Q: Which surface of the target does this binder cover? The target is an N-acetyltransferase domain-containing protein from the Terrabacteria group, and the binder is a nanobody, numbered sequentially rather than by an antibody scheme.

Target: MSQAPPIRVEVDGSRQHLEDAARIWAEATAVRDRESEIAPLALSREVIRAALDASPRSLLLVALDESECALGFVAAVPRPASGGDAKPVELTHVGVDPAVWGGGVGSTLLRSTADALRAEGFSRAFLEVYEDNERAVGLYERLGWRPTGAVHPHPRSGRALRDFTLEL

Starting binder: QVQLQESGGGLVQAGGSLRLSCKASGIIVSDYLMTWYRQAPGKERELVALIDGGGISSTVDSVKGRFTISRDNVQNTVYLEMNNLKPEDTAVYYCNAYGWGSRDSYWGQGTQVTVSS

Predicted complex (target, then binder):
């Protein structure tokens, strides 16, 4: 029995996988939101690009299979330094291709993201997730992310968004 | 009822400037992904600029450095400041409000921008 197929996670400094990230984001959010239509790909690309352009220290990480097909991505954007966090960073977009959910891609991607953020000197990571997204919440908790206690409604839907944090 | 009303278009010579406005009613602009699109004769409608609820904005490469999107939450209005205009910027410009989670999409009627050489 061979081991699980290798998944490679890399920092995509050239943004060669930005279009793949946009596709994954549009597809994953449609499943999350229970919508039959994906968001427009051009719009998905530009919101991710805007996040990456917010700082020269922003990172795009991609999970790739042996054929260099993108399976997942993270966009990470520094937050302004504040109070007790010298170098905070936010995961503004996290997506895994719905076709490979449950295969360990999400956990591999998030562990490698944490390693890359530590290597860049970030002190603490943050993310927001819908409370009703049980799959994502469960994954983050298993990987050591802890709720901050902050919960706030999404401005349009009223769905509760919960803040999570990870010490790096 | 949601309405987006564009204004500020017109005829301007190359190198000139215009400021487009998109005044919204029936929605709060800071709750939506607000975008500007344009459509030149014979071409597909294309994204120009966006601003999200947190105020993060982006412009596409073809207008980067020349166009700026901004938002005034008190006036419930989104702006597109267009500088150093070129004839290829000639198009009908449309404002759009996009609700990511609901897939709501609202369009204005468009405002014509014509840049003479």
């Amino acid at each position: 029995m061979s081991q699980a197929p290798p998944i490679r996670v890399e920092v995509d400094g050239s943004r060669q996988h930005l279009e793949d990230a946009a596709r994954i984001w549009a597809e994953a959010t449609a499943v999350r939101d229970r919508e039959s239509e994906i968001a427009p790909l051009a719009l998905s690309r530009e919101v991710i690009r805007a996040a990456l352009d917010a700082s020269p220290r922003s990172l795009l990480l991609v999970a790739l299979d042996e054929s260099e097909c993108a399976l997942g991505f993270v966009a990470a954007v520094p937050r302004p330094a504040s109070g007790g966090d010298a170098k905070p960073v936010e995961l503004t977009h996290v997506g895994v291709d719905p076709a490979v959910w449950g295969g360990g891609v999400g956990s591999t991607l998030l562990r490698s993201t944490a390693d890359a953020l530590r290597a860049e000197g970030f002190s603490r990571a943050f993310l927001e997730v819908y409370e009703d997204n049980e799959r994502a919440v469960g994954l983050y908790e298993r990987l050591g992310w802890r709720p901050t206690g902050a919960v706030h409604p999404h401005p349009r839907s009223g769905r509760a968004l919960r803040d999570f944090t990870l010490e790096l | 009822q949601v309405q987006l009303q564009e204004s500020g278009g017109g005829l301007v010579q190359a190198g000139g400037s215009l400021r487009l406005s998109c005044k919204a009613s029936g929605i709060i602009v800071s709750d939506y992904l607000m975008t500007w699109y344009r459509q030149a004769p014979g071409k597909e409608r294309e994204l120009v600029a966006l601003i999200d609820g947190g105020g993060i904005s982006s412009t596409v490469d073809s207008v980067k450095g020349r166009f700026t999107i901004s938002r005034d939450n008190v006036q419930n209005t989104v702006y597109l400041e267009m500088n150093n205009l070129k004839p290829e910027d000639t198009a009908v410009y449309y404002c759009n409000a996009y609700g990511w989670g609901s897939r709501d999409s609202y369009w204005g009627q468009g405002t014509q921008v014509t840049v003479s050489s």

A: It mainly covers a target helix carrying L43, E46, V47 and A50, along with the preceding loop and another loop at P155 and R156. Structures and effects alike are computed rather than measured, with each effect coming from a comparison of predicted interfaces. Every variant is made from, and judged against, the best design so far, called the template.

Q: Does Y98L cost us anything in binding to the target?

A: Yes, a great deal of predicted binding is lost. Y98, in the binder's CDR3, rests against target A39, P40 and L43, and with leucine the binder has no reliable placement. The smaller side chain probably cannot cover this patch as the ring does.

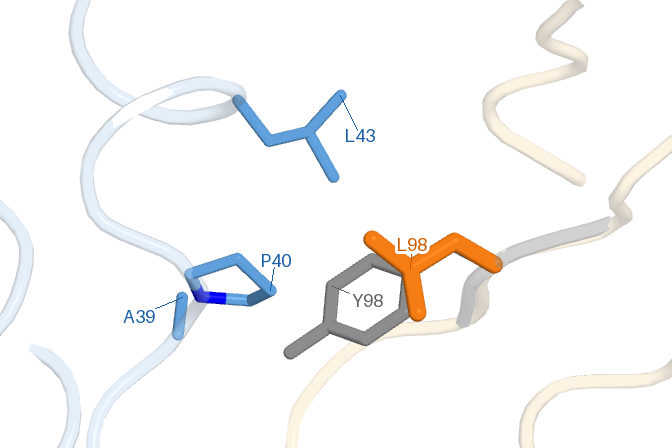
Y98L is overlaid on the template's pose near target A39, P40 and L43, with the old side chain gray, the new one orange and target residues blue. Throughout, dashed lines are the polar contacts of just the one model drawn; the text counts only contacts that most of the models share.

Q: How would you rate D31N as a modification to the binder?

A: Most likely neutral for predicted binding. Either side chain at this CDR1 position touches target P155, and the hydrogen bond to target R156 comes from the binder's backbone, so the negative charge seems dispensable.

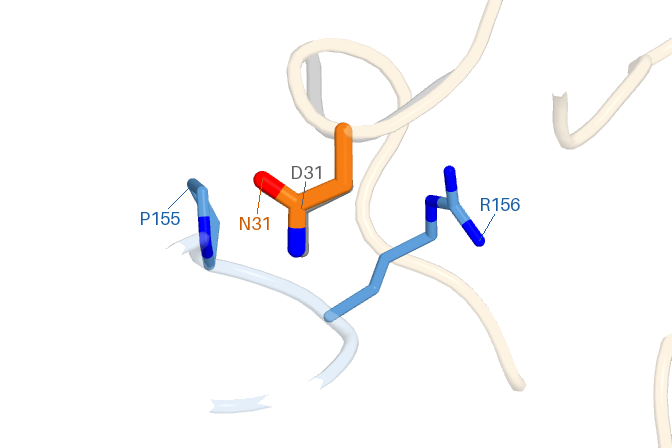
D31N is shown beside target P155 and R156.

Q: Does L50N make the binder bind the target better?

A: No, it is predicted to bind far worse. L50 in CDR2 lies against E46 and V47 of the target helix, while the asparagine variant cannot be positioned with confidence. A polar amide is presumably a poor partner for the nonpolar valine.

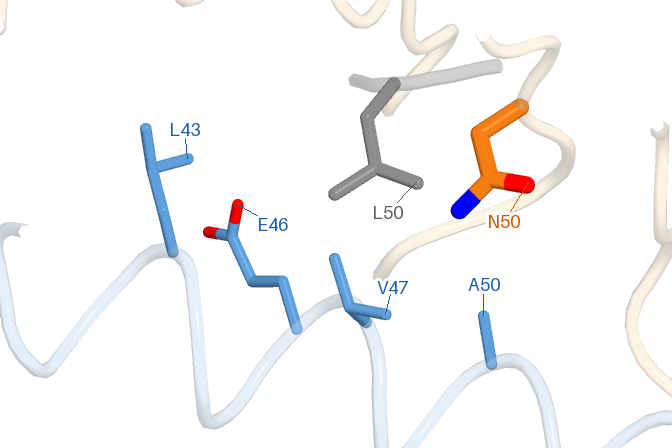
L50N appears with target L43, E46, V47 and A50.

Q: Will the target be bound less tightly after Y98W?

A: Yes, much less tightly, by prediction. Tyrosine's fit against target A39, P40 and L43 gives way to an uncertain binding mode. Since leucine also fares badly, the site may need tyrosine's particular shape or its hydroxyl.

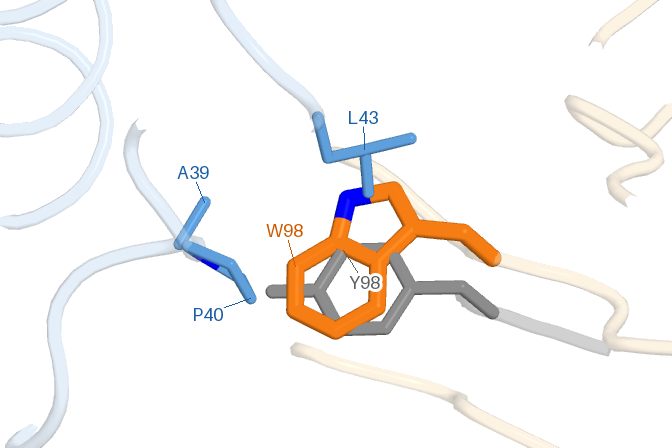
Y98W is drawn with target A39, P40 and L43.

Q: Can you tell me whether S102G improves or worsens binding?

A: It sharply worsens predicted binding. S102 in CDR3 only grazes target E35, so the contacts do not explain why the variant lacks a dependable pose. Glycine might make the loop too flexible.

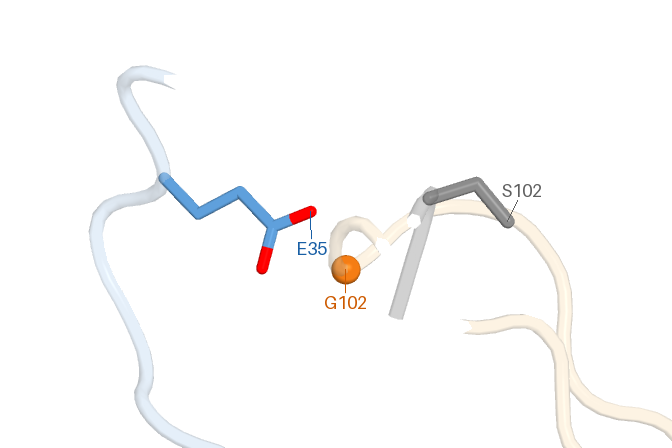
S102G is shown near target E35.

Q: Is S58A harmful or helpful?

A: Harmful, according to the prediction. Alanine keeps this CDR2 position's contact with target A50 but lacks the hydroxyl that hydrogen-bonds to target E46, a plausible cause. Elsewhere, target R156 trades its hydrogen bond with binder D31 for a salt bridge with binder D104.

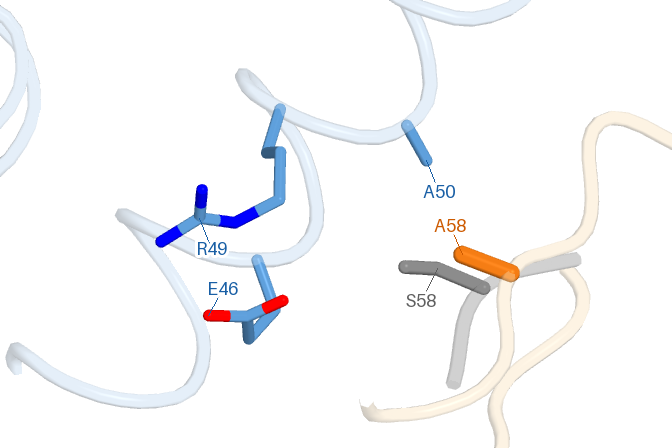
S58A appears alongside target E46, R49 and A50.

Q: Does G101R cost us any binding?

A: Yes, the expected loss is large. G101 in CDR3 lightly brushes target D33, E35 and R156, and with arginine no convincing complex emerges. There may be too little room for a long side chain, or the loop may need glycine's backbone freedom.

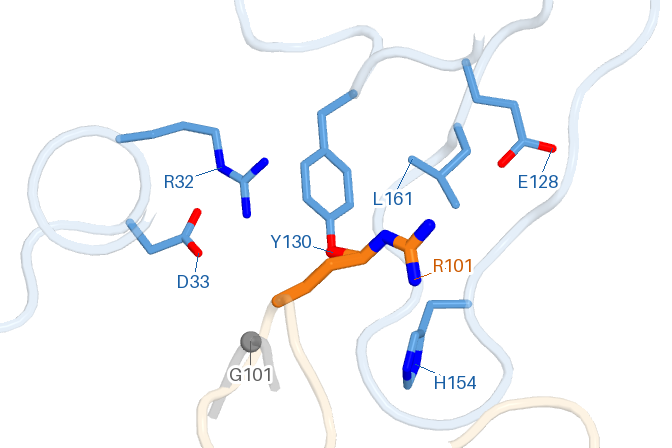
G101R is drawn among target R32, D33, E128, Y130, H154 and L161.

Q: How does T35Y rate as a modification?

A: Most likely very harmful to modelled binding. T35 in CDR1 only just reaches target L43, and tyrosine leaves the binder's placement in doubt. The ring may crowd the interface. The starting design remains the template.

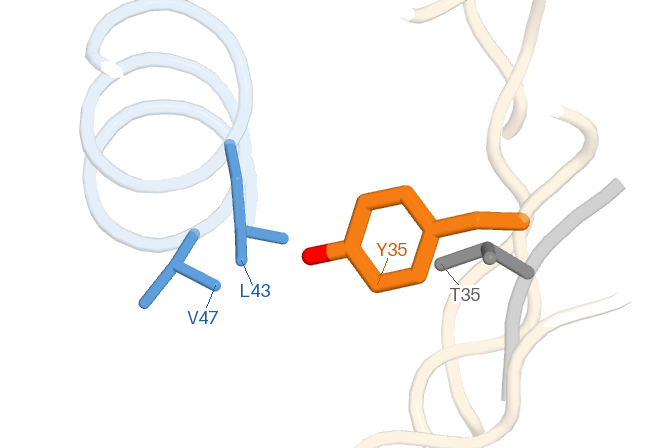
T35Y is shown with target L43 and V47.

Q: Does G54R make the binder bind better?

A: Yes, predicted binding goes up. G54 in CDR2 has no consistent target contact, whereas arginine forms a salt bridge with target E90, lies against target T92 and hydrogen-bonds to its backbone. Reaching this strand apparently outweighs losing binder D31's hydrogen bond to target R156 and binder W100's contact with target S44. This variant becomes the template.

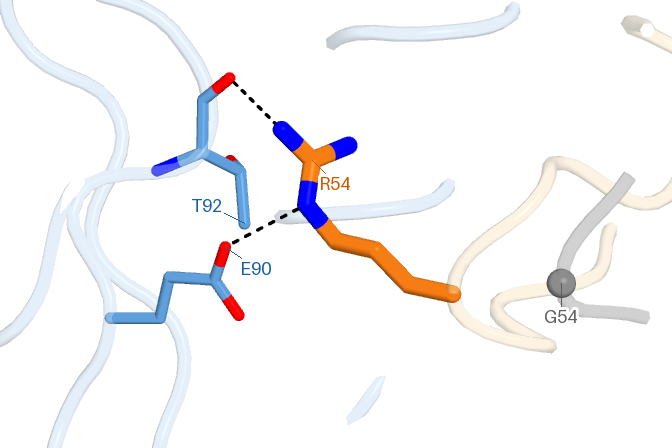
G54R appears beside target E90 and T92.

Q: Will the target be held less tightly after R103G?

A: Yes, less tightly in the prediction. R103 in CDR3 makes a salt bridge with target D33 and leans on target E35. Glycine loses the bridge and scarcely reaches E35, which likely leaves this acidic patch without a good partner.

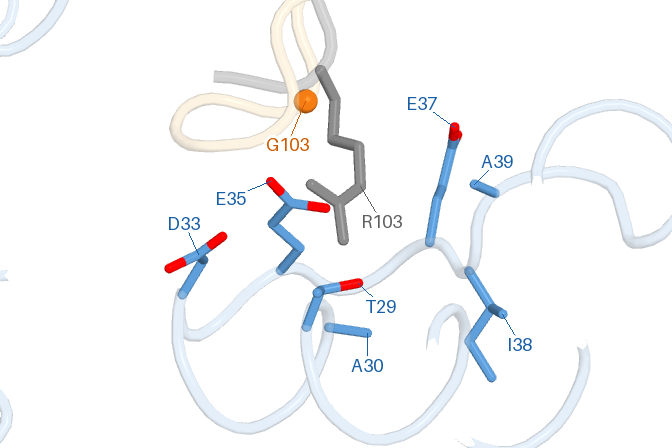
R103G is shown with target residues including D33, E35 and E37.

Q: Does D31M improve or worsen binding?

A: Neither; the computed effect looks neutral. Methionine sits against target P155 as aspartate does, again suggesting that charge matters little here. A new hydrogen bond from binder T59's backbone to target R49 brings no evident benefit, and D31 stays.

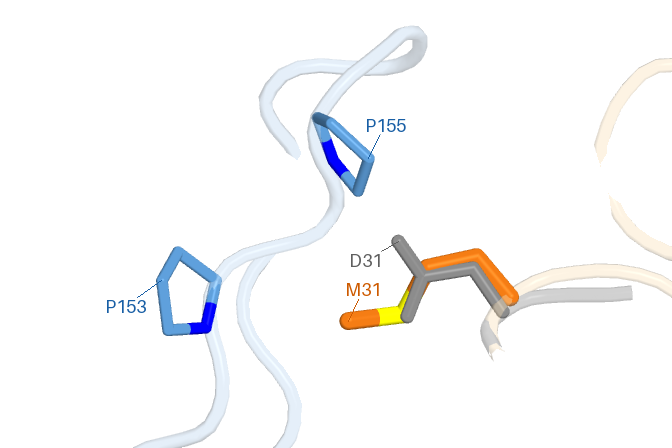
D31M is drawn near target P153 and P155.

Q: Is R103L harmful or helpful?

A: Apparently harmful to predicted binding. Leucine keeps the contact with target E35 but cannot form the salt bridge to target D33, and contacts also shift around binder D31 and W100. With glycine and leucine both falling short, the positive charge is probably what counts.

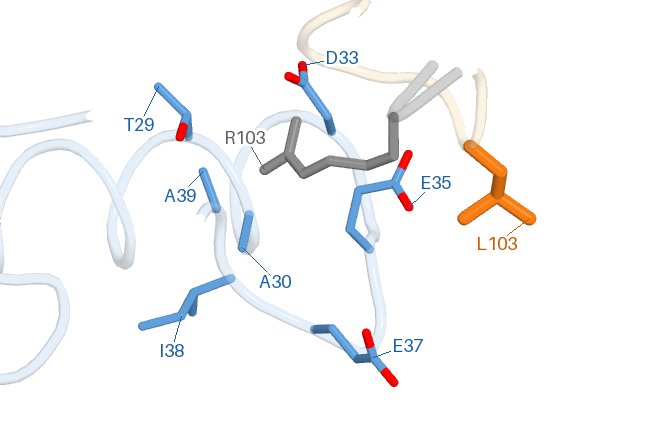
R103L appears with target residues including D33, E35 and E37.

Q: Does I56W cost us anything in binding?

A: No, it gains a great deal of predicted binding. In the template, I56 of CDR2 touches target A50 and V77; tryptophan keeps both and extends to target A51, A54 and T92. These small side chains seem to leave a mostly nonpolar surface that suits a broad ring.

Elsewhere, binder L47 gains contact with target A42 and L43, binder D31 recovers its backbone hydrogen bond, and binder R54 stops resting on target T92. The template now carries G54R/I56W.

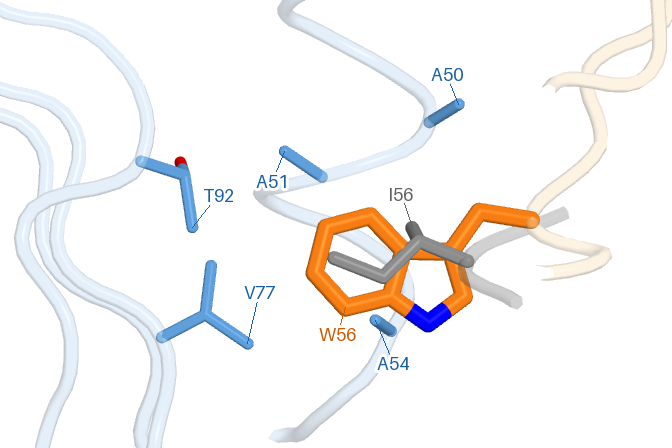
I56W is shown with target A50, A51, A54, V77 and T92.

Q: How would you rate L33I?

A: Most likely beneficial to predicted binding. L33 in CDR1 touches target L43 and V47, while isoleucine keeps only V47, and binder D31 gains packing against target R156. These contacts do not clearly explain the gain, though branching nearer the backbone might improve the local fit. L33I joins the template.

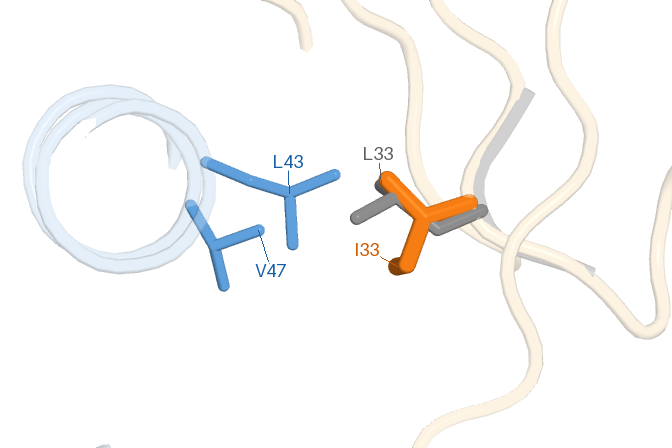
L33I is drawn beside target L43 and V47.

Q: Does S57K make the binder bind better?

A: No, predicted binding stays about the same. Serine and lysine both merely skim target A50 from this CDR2 position, and the added charge finds no evident partner. The template keeps S57.

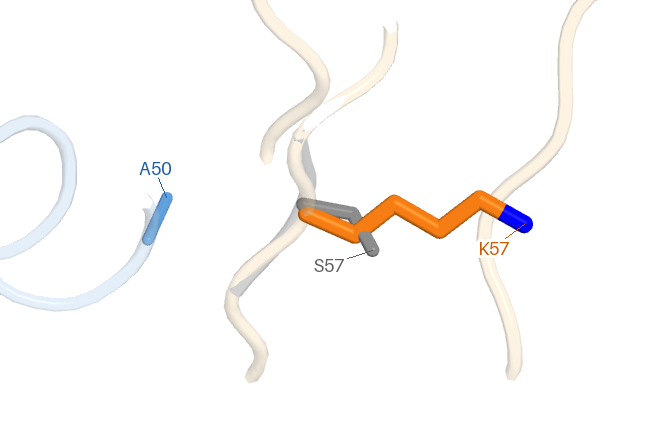
S57K appears near target A50.

Q: Will the target be bound less tightly after D31L?

A: No, about equally tightly, as modelled. Leucine preserves the contacts with target P155 and R156, including the hydrogen bond from the binder's backbone, which needs no particular side chain. The substitution is not carried forward.

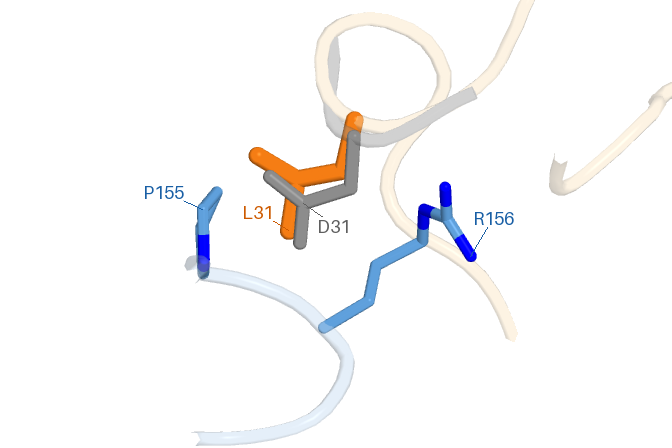
D31L is shown alongside target P155 and R156.

Q: Can you tell me whether L50S improves or worsens binding?

A: It worsens predicted binding. Leucine sits firmly against target E46 and V47, whereas serine makes only glancing contact with target L43 and E46. Together with the asparagine variant, this suggests a need for nonpolar bulk.

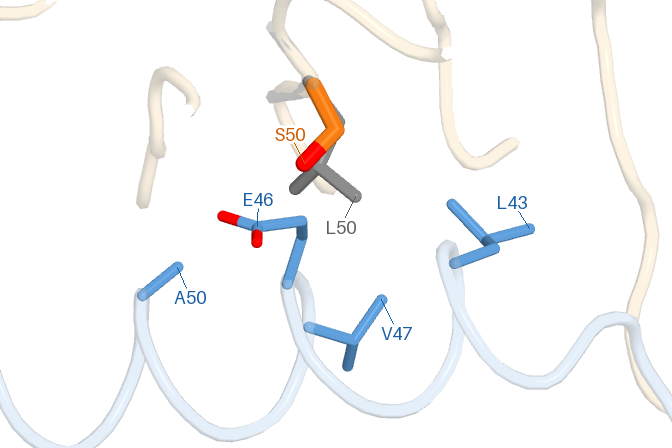
L50S is drawn with target L43, E46, V47 and A50.

Q: Is W56F harmful or helpful?

A: Neither, going by the prediction. Phenylalanine still covers target A50, A51, A54 and V77. It gives up target T92, which binder R54 settles against again, and binder L47 loses target A42. Either aromatic ring seems to serve, and the template keeps W56.

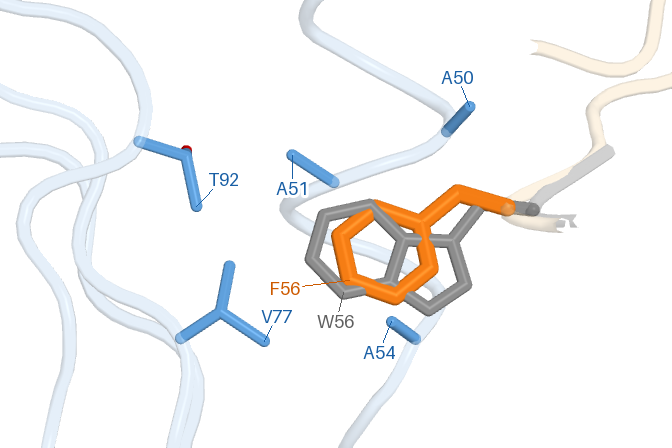
W56F appears with target A50, A51, A54, V77 and T92.

Q: Which design comes out best overall?

A: The one carrying L33I/G54R/W56 in place of the starting residues, that is, L33I/G54R/I56W. It is predicted to bind far better than the starting binder, with a confidently modelled interface.

Its sequence: QVQLQESGGGLVQAGGSLRLSCKASGIIVSDYIMTWYRQAPGKERELVALIDGRGWSSTVDSVKGRFTISRDNVQNTVYLEMNNLKPEDTAVYYCNAYGWGSRDSYWGQGTQVTVSS

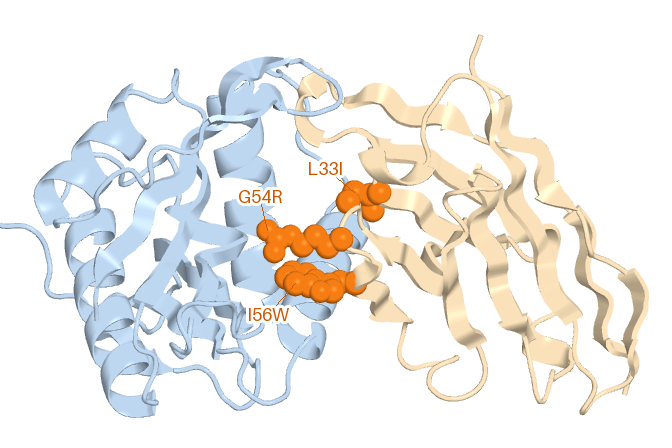
The whole final complex shows the target in pale blue and the binder in pale orange, with the L33I/G54R/I56W side chains as orange spheres.

Q: What does this target want from a binder?

A: The predictions favor nonpolar cover along the target helix and its flanks. Binder I33 and L50 meet target V47, binder Y98 covers target A39, P40 and L43, and binder W100, itself never varied, spans target W25, L43 and V47. An aromatic ring at binder position 56, tryptophan or phenylalanine, suits the alanine-rich patch by target V77.

Around that core, they favor matched polar partners: binder R54 for target E90, binder R103 for target D33, and the hydroxyl of binder S58 for target E46. Binder position 31 tolerates asparagine, methionine or leucine, and position 57 tolerates lysine, without gain.

In the binder, the predictions argue against small polar residues at 50, leucine or tryptophan at 98, alanine at 58, and removing the charge at 103. They also favor keeping T35, G101 and S102: these hardly touch the target, yet a bulky replacement at 35 or 101, or glycine at 102, carries a large predicted cost.